Side-chain choices for a minibinder against a dihydrodipicolinate synthase family protein

A protein surface that mixes small hydrophobic side chains with charged ones poses an awkward problem: a binder has to cover the greasy parts without stripping water from charges it cannot pair. The site considered here, on a dihydrodipicolinate synthase family protein from Hyphomicrobiales, is such a surface. It is mostly helical, with alanine, leucine and valine lying among arginine, aspartate and glutamate.

The target sequence is: MTEQRVRDTALGGIIAAILTPVHADLSIDTARLLAHARKLIADGCTRVSTFGSTGEGVSFSSDQKNAANQALLAGGVRPDQLLPAIMVSAVDTAARELKDIAALGCRHALVLPPFYYRNATLEGLVSYFEAVFERAGRPAVSFVLYNIPAMSGITITHDFVRALQAGKGAPIAGIKDSTGDLASGLAFVRAFPELSIFTGDDRVLPHLLDAGGAGMIGGLPNLYASDLAALYRTRAGDEAVRLAALAAERIAQIDATGGLLALKAGLADQNTDPAWRRAMPPLGTEFRAGHAK

The starting binder, which has 91 residues and meets the target with its first and second helices, is: MRRLFREFPSLFRRAARVFDRKLDAGELSPELERAFEEFARFDLQVYLRFAQLMSRLLDGEIGRREPEFRRRLREIERDFRELERMYRRLL

Predicted starting complex, target first:
């Protein structure tokens, strides 16, 4: 009989895909980022996931992302409260970012497959992930695989996950499923009970949790972390139904009014702080050289 | 309506546990997997409609005696009975 694998229960809960505040010169505003990260954790997020889709991760250099993550640690965010994202396609760039994440003391990274290459074979994708891990020096970092085919052009299939588990790459700790399809998330939970399965879709979260999912990684916590943390804890009764309805209504509003940009606008309003509205090109339009300090 | 507050979480949890037991026992056919996926998608859709209706009620946007509320609740109850039938076919 095979040994039963035990899921890492420390990897779960409400994880905020944290918004990245920027100055007018397009540098990262680390003071605002730190203040927001601390608030999200205080409001019940188990981690913040930096520089994913909601964090505009493809719009920043490796140096910018590493410096910002270092500033979070220096400001008191613990390594086990971070889930930094790698959203690049070059082996050497991904390996460098993985080295940086390991040097922060983080044990997990959220990793998007190499998105430019929509026709990559399963074997080619495995080769990419193995090369990244080897080039990084095989650090003590496990991967959360990021399934968002609408953006990446690459589906994290069950066969691909099994091939990575059997291969020479990083240990796989979880999957972030952003398909919005409950059946997809449930299929991951069933096929990989040893992995932490997250949804990126707030509407899916209660059903995924009931089936043994680990939580969510998404943007809505930027505005409503305490309500989502309460939903995570409250699985039945009037309160669970109310919180689920609020989450569904709120994410529908965000989607209808601009997604990431709507999240930034909402945070600007919540904080009475219009600087939060600024986004990196091409999502933002407000570039000025030599920002005010 | 009080029954639906209790039963939606309960029904889906029971279905998920049935499928876990069958998966562990090697008893999951492709047909049964598809049936569970159909059940799960429909359960989510009906649950979200229920949650939205209850949110409107609790916020005062619709009243319990209004014909629209009663009509929507009857539709949800009908669909929940279909979910119960689908669940029984999964056993």

All the structures and changes in binding described here come from computer prediction, and none was measured at the bench. Each mutant is made from the incumbent, the best binder so far, and is compared with it.

Glutamate in place of Arg13, in the binder's first helix, is predicted to be severely damaging. The arginine lies against target Asp210, forms a salt bridge with it and hydrogen-bonds to the backbone of target Arg235. With glutamate, the binder cannot be placed reliably on the target. The likely reason is that an attraction between opposite charges has become a repulsion between carboxylates. Arg13 stays.

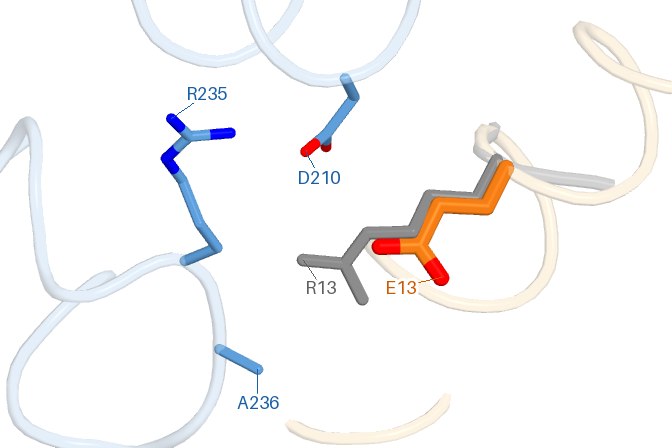
Glutamate (orange) in place of binder Arg13 (gray), with the mutant laid onto the earlier design's pose and target Asp210, Arg235 and Ala236 in blue. The close-ups each come from a single predicted structure, whose polar contacts are dashed; the text follows the consensus of the predictions, so the two can differ.

Threonine in place of Phe5, early in the first helix, is predicted to boost binding. The phenylalanine rests on target Asp238 and Val241, while threonine keeps the valine contact and gives up the aspartate. A small, partly polar side chain may suit this spot better than a large ring beside a carboxylate. This mutant becomes the incumbent.

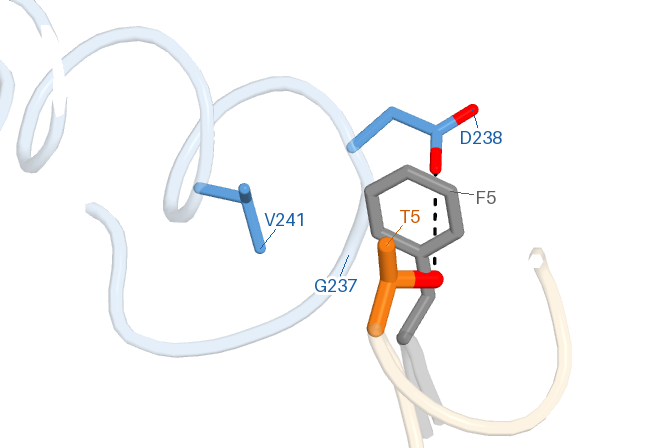
Threonine in place of binder Phe5, with target Gly237, Asp238 and Val241.

Tyrosine in place of Leu23, farther along that helix, is predicted to be advantageous. Both side chains lie against target Arg190, so the contacts alone do not explain the gain. An aromatic ring can interact favorably with arginine's flat, positive guanidinium group, which may contribute. Tyr23 is carried forward.

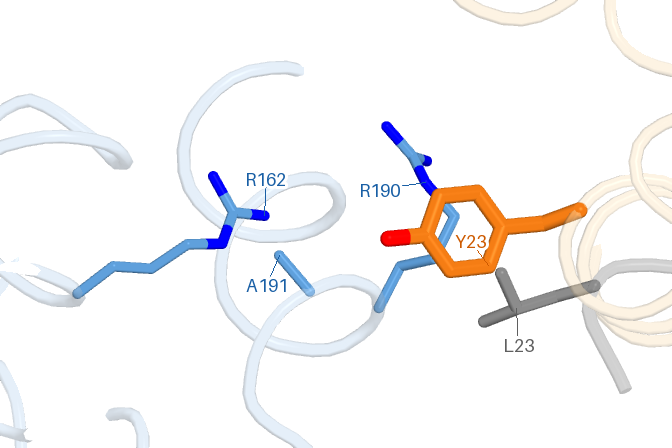
Tyrosine in place of binder Leu23, with target Arg162, Arg190 and Ala191.

Tyrosine in place of Phe12, in the first helix, is predicted to diminish binding sharply. The phenylalanine nestles among target Leu186, His207 and Asp210, and the mutant has no dependable docked arrangement. Since the swap adds only a hydroxyl, the ring's tip may have no room for it or no suitably placed hydrogen-bond partner. The incumbent stands.

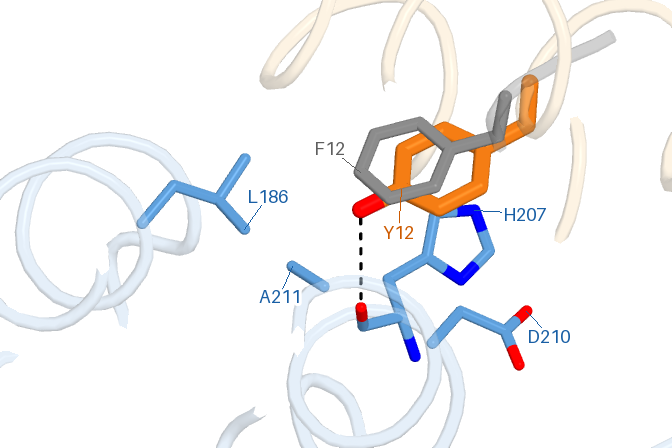
Tyrosine in place of binder Phe12, with target Leu186, His207, Asp210 and Ala211.

With tyrosine in place of Thr5, the predicted effect is highly damaging. In the incumbent, this first-helix threonine sits against target Gly237 and Val241, whereas the mutant's position on the target is uncertain. Both aromatic residues tried here fare worse than threonine, which suggests that bulk is unwelcome so close to the target's backbone. Thr5 is kept.

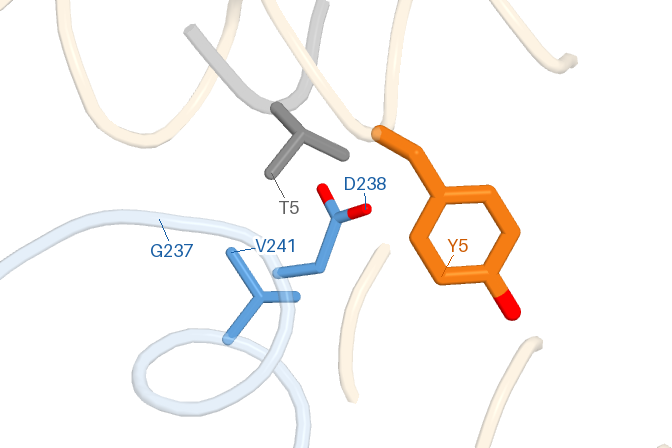
Tyrosine in place of binder Thr5, with target Gly237, Asp238 and Val241.

Phenylalanine in place of Ala16 in the first helix, together with arginine in place of Asp59 in the second, is predicted to boost binding. Neither old residue touches the target consistently in the incumbent. The new ring covers target Leu186 and Ala211, and the new arginine forms a salt bridge with target Glu249. Binder Asp20 and Asp24 also gain salt bridges to target Arg190. Hydrophobic burial and charge pairing could both help, but their shares cannot be separated. Both swaps enter the incumbent.

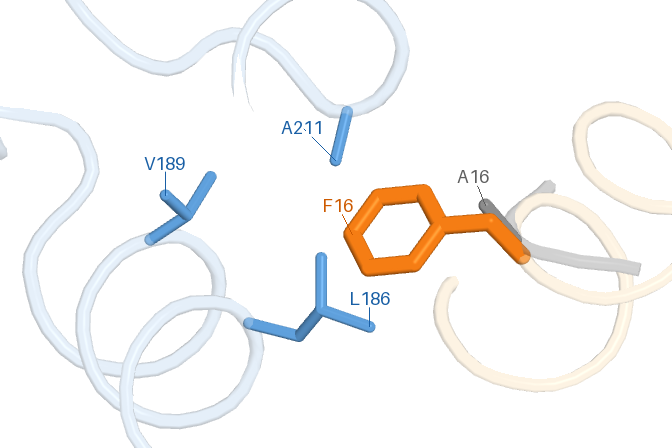
Phenylalanine in place of binder Ala16, with target Leu186, Val189 and Ala211.

Glutamine in place of Arg2, combined with alanine in place of Leu44, is predicted to be very damaging. Binder Arg2, in the first helix, only grazes target Asp238, while binder Leu44, in the second, presses on target Leu182 and His207. No trustworthy complex emerges for the mutant. A gap left by shortening the leucine is a plausible cause, though neither swap is tested alone. Both are dropped.

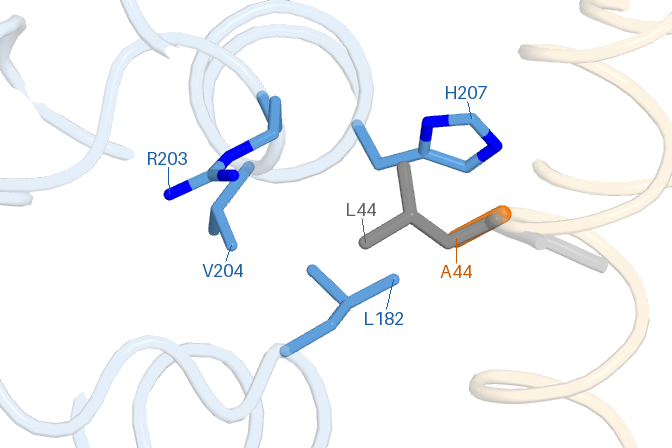
Alanine in place of binder Leu44, with target Leu182, Arg203, Val204 and His207.

Leucine in place of Ser55, in the second helix, is predicted to diminish binding greatly. The serine makes only glancing contact with target Ala245 and Glu249, and with leucine the binder finds no convincing placement. Such light contacts explain little, although a larger, nonpolar side chain might crowd the target helix or shield the glutamate from water. The serine remains.

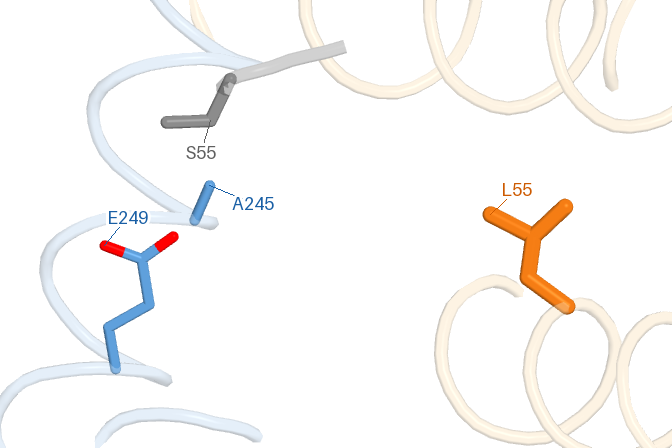
Leucine in place of binder Ser55, with the mutant laid onto the earlier design's pose beside target Ala245 and Glu249.

Arginine in place of Tyr47 and phenylalanine in place of Leu48, neighbors in the second helix, are together predicted to be severely damaging. The tyrosine leans on target His207 and Ala244, and the leucine on target Arg203. How the mutant would dock is unresolved. A positive charge near that target arginine or an ill-fitting ring could be responsible, and neither swap is retained.

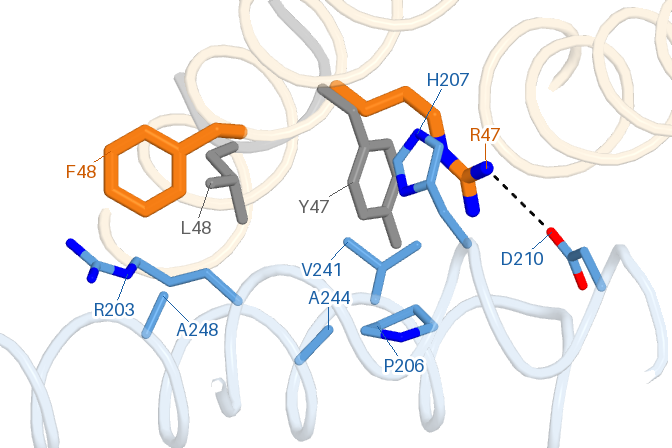
Arginine and phenylalanine in place of binder Tyr47 and Leu48, with target residues including Arg203, His207 and Ala244.

Tyrosine in place of Phe19, in the first helix, is predicted to be advantageous. Either ring lies against target Arg190. Elsewhere, binder Phe12 picks up target Ala211, and binder Tyr47 loses touch with target Ala244. These shifts offer no clear explanation, though a hydroxyl may be comfortable beside a charged side chain. The mutant takes over as incumbent.

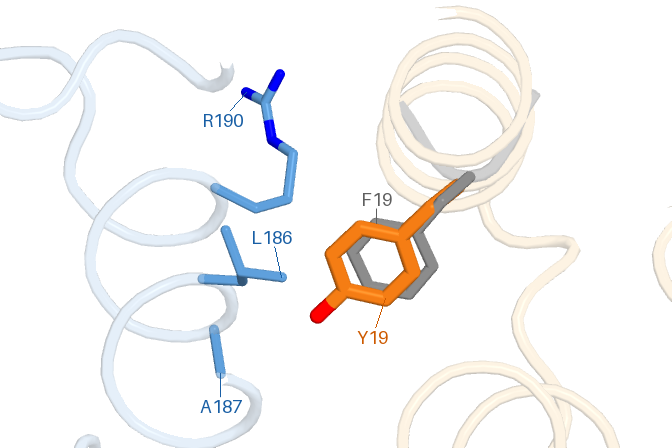
Tyrosine in place of binder Phe19, with target Leu186, Ala187 and Arg190.

Lysine in place of Asp20, the next residue along, is predicted to boost binding. The aspartate has a salt bridge with target Arg190. Lysine gives that up, but still lies against the arginine and hydrogen-bonds to its backbone. Binder Tyr19 now also hydrogen-bonds to that arginine, binder Phe16 reaches target Val189, and binder Ala40 parts from target Leu182. The new network apparently outweighs the lost charge pair, a reminder that a long side chain can reach past a like charge to the backbone. Lys20 joins the incumbent.

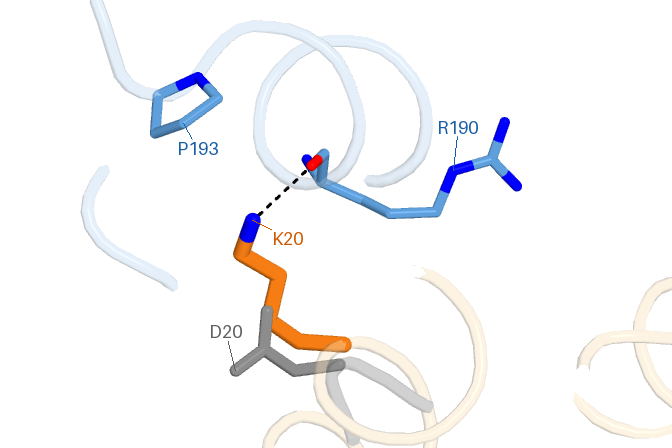
Lysine in place of binder Asp20, with target Arg190 and Pro193.

Asparagine in place of Phe12, with glutamate in place of Tyr23, is predicted to diminish binding steeply. Asparagine hydrogen-bonds to target His207 and Asp210 but lacks the ring's contact with target Leu186, which binder Phe16 also loses. The incumbent's Tyr23 hydrogen-bonds to target Arg162 and covers target Arg190 and Ala191, whereas glutamate merely brushes Arg190. The new polar bonds seem a poor exchange for aromatic packing, though the blame cannot be divided between these first-helix swaps. Both are discarded.

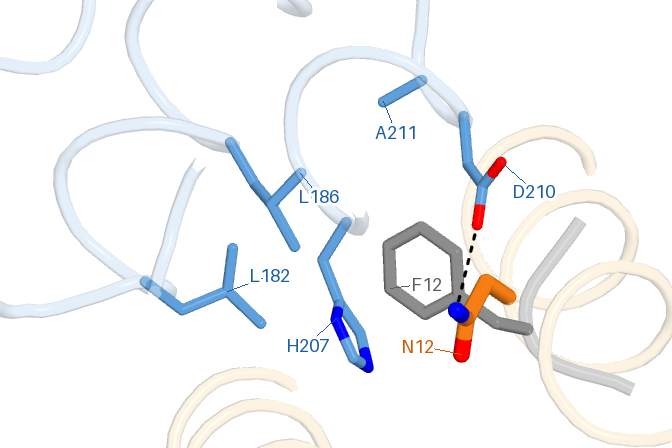
Asparagine in place of binder Phe12, with target Leu182, Leu186, His207, Asp210 and Ala211.

Leucine in place of both Tyr23 and Ser55 is predicted to be strongly damaging. Binder Leu23 still touches target Arg190 but lacks the tyrosine's links to target Arg162 and Ala191, and binder Lys20 loses its hydrogen bond to the target backbone. Binder Leu55 settles against target Ala245 and Leu246, yet that added packing does not rescue the mutant. Leucine has already fared worse at each position separately, so both swaps probably contribute. The incumbent is unchanged.

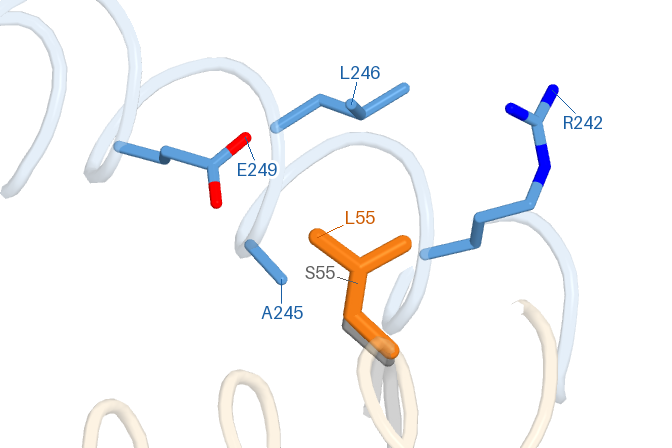
Leucine in place of binder Ser55, with target Arg242, Ala245, Leu246 and Glu249.

Tryptophan in place of Phe12 is predicted to diminish binding. The larger ring keeps the contacts with target Leu186, His207 and Asp210, adds target Leu182 and hydrogen-bonds to the histidine's backbone. These contacts do not account for the decline, and one possibility is that the extra bulk strains the fit. Phe12 stays.

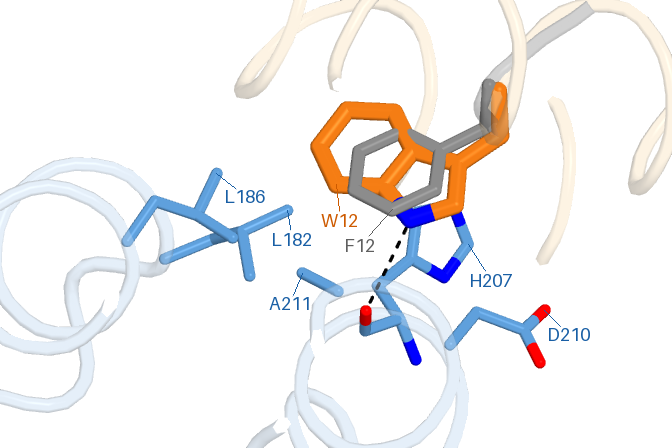
Tryptophan in place of binder Phe12, with target Leu182, Leu186, His207, Asp210 and Ala211.

The best design overall differs from the start by Thr5, Phe16, Tyr19, Lys20, Tyr23 and Arg59. Its interface is modelled with confidence, and it is predicted to bind far better than the starting design.

Its sequence is: MRRLTREFPSLFRRAFRVYKRKYDAGELSPELERAFEEFARFDLQVYLRFAQLMSRLLRGEIGRREPEFRRRLREIERDFRELERMYRRLL

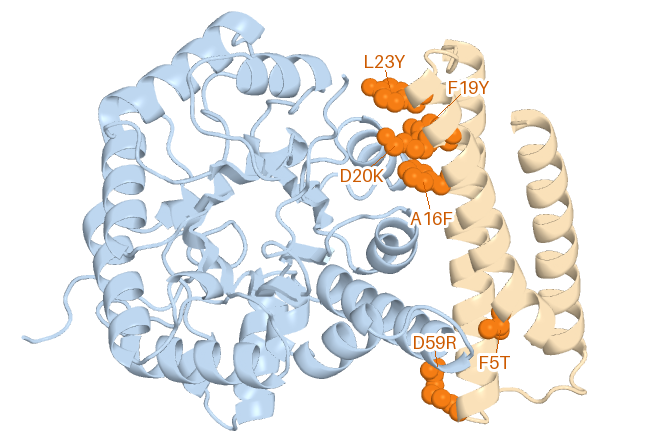
The whole final complex, with the target in pale blue, the binder in pale orange and the side chains that differ from the start as orange spheres.

For this target, the predictions favor a hydrophobic center bordered by matched charges. At the center, binder Phe12, Phe16 and Phe36 gather on target Leu186, while binder Phe12, Leu44 and Tyr47 meet target His207. Around them, binder Arg13, Arg41 and Arg59 pair with target Asp210, Asp181 and Glu249, respectively, although only Arg13 is tested on its own. Target Arg190 is best served by tyrosines at binder positions 19 and 23 and a lysine at 20 that reaches its backbone, with binder Glu33 supplying a salt bridge.

The predictions also favor small polar side chains at binder positions 5 and 55, and phenylalanine over larger or more polar alternatives at 12. They argue against a negative charge at 13, against giving up the ring at 23 and, with less certainty because the swaps come in pairs, against disturbing Leu44, Tyr47 and Leu48 in the binder's second helix.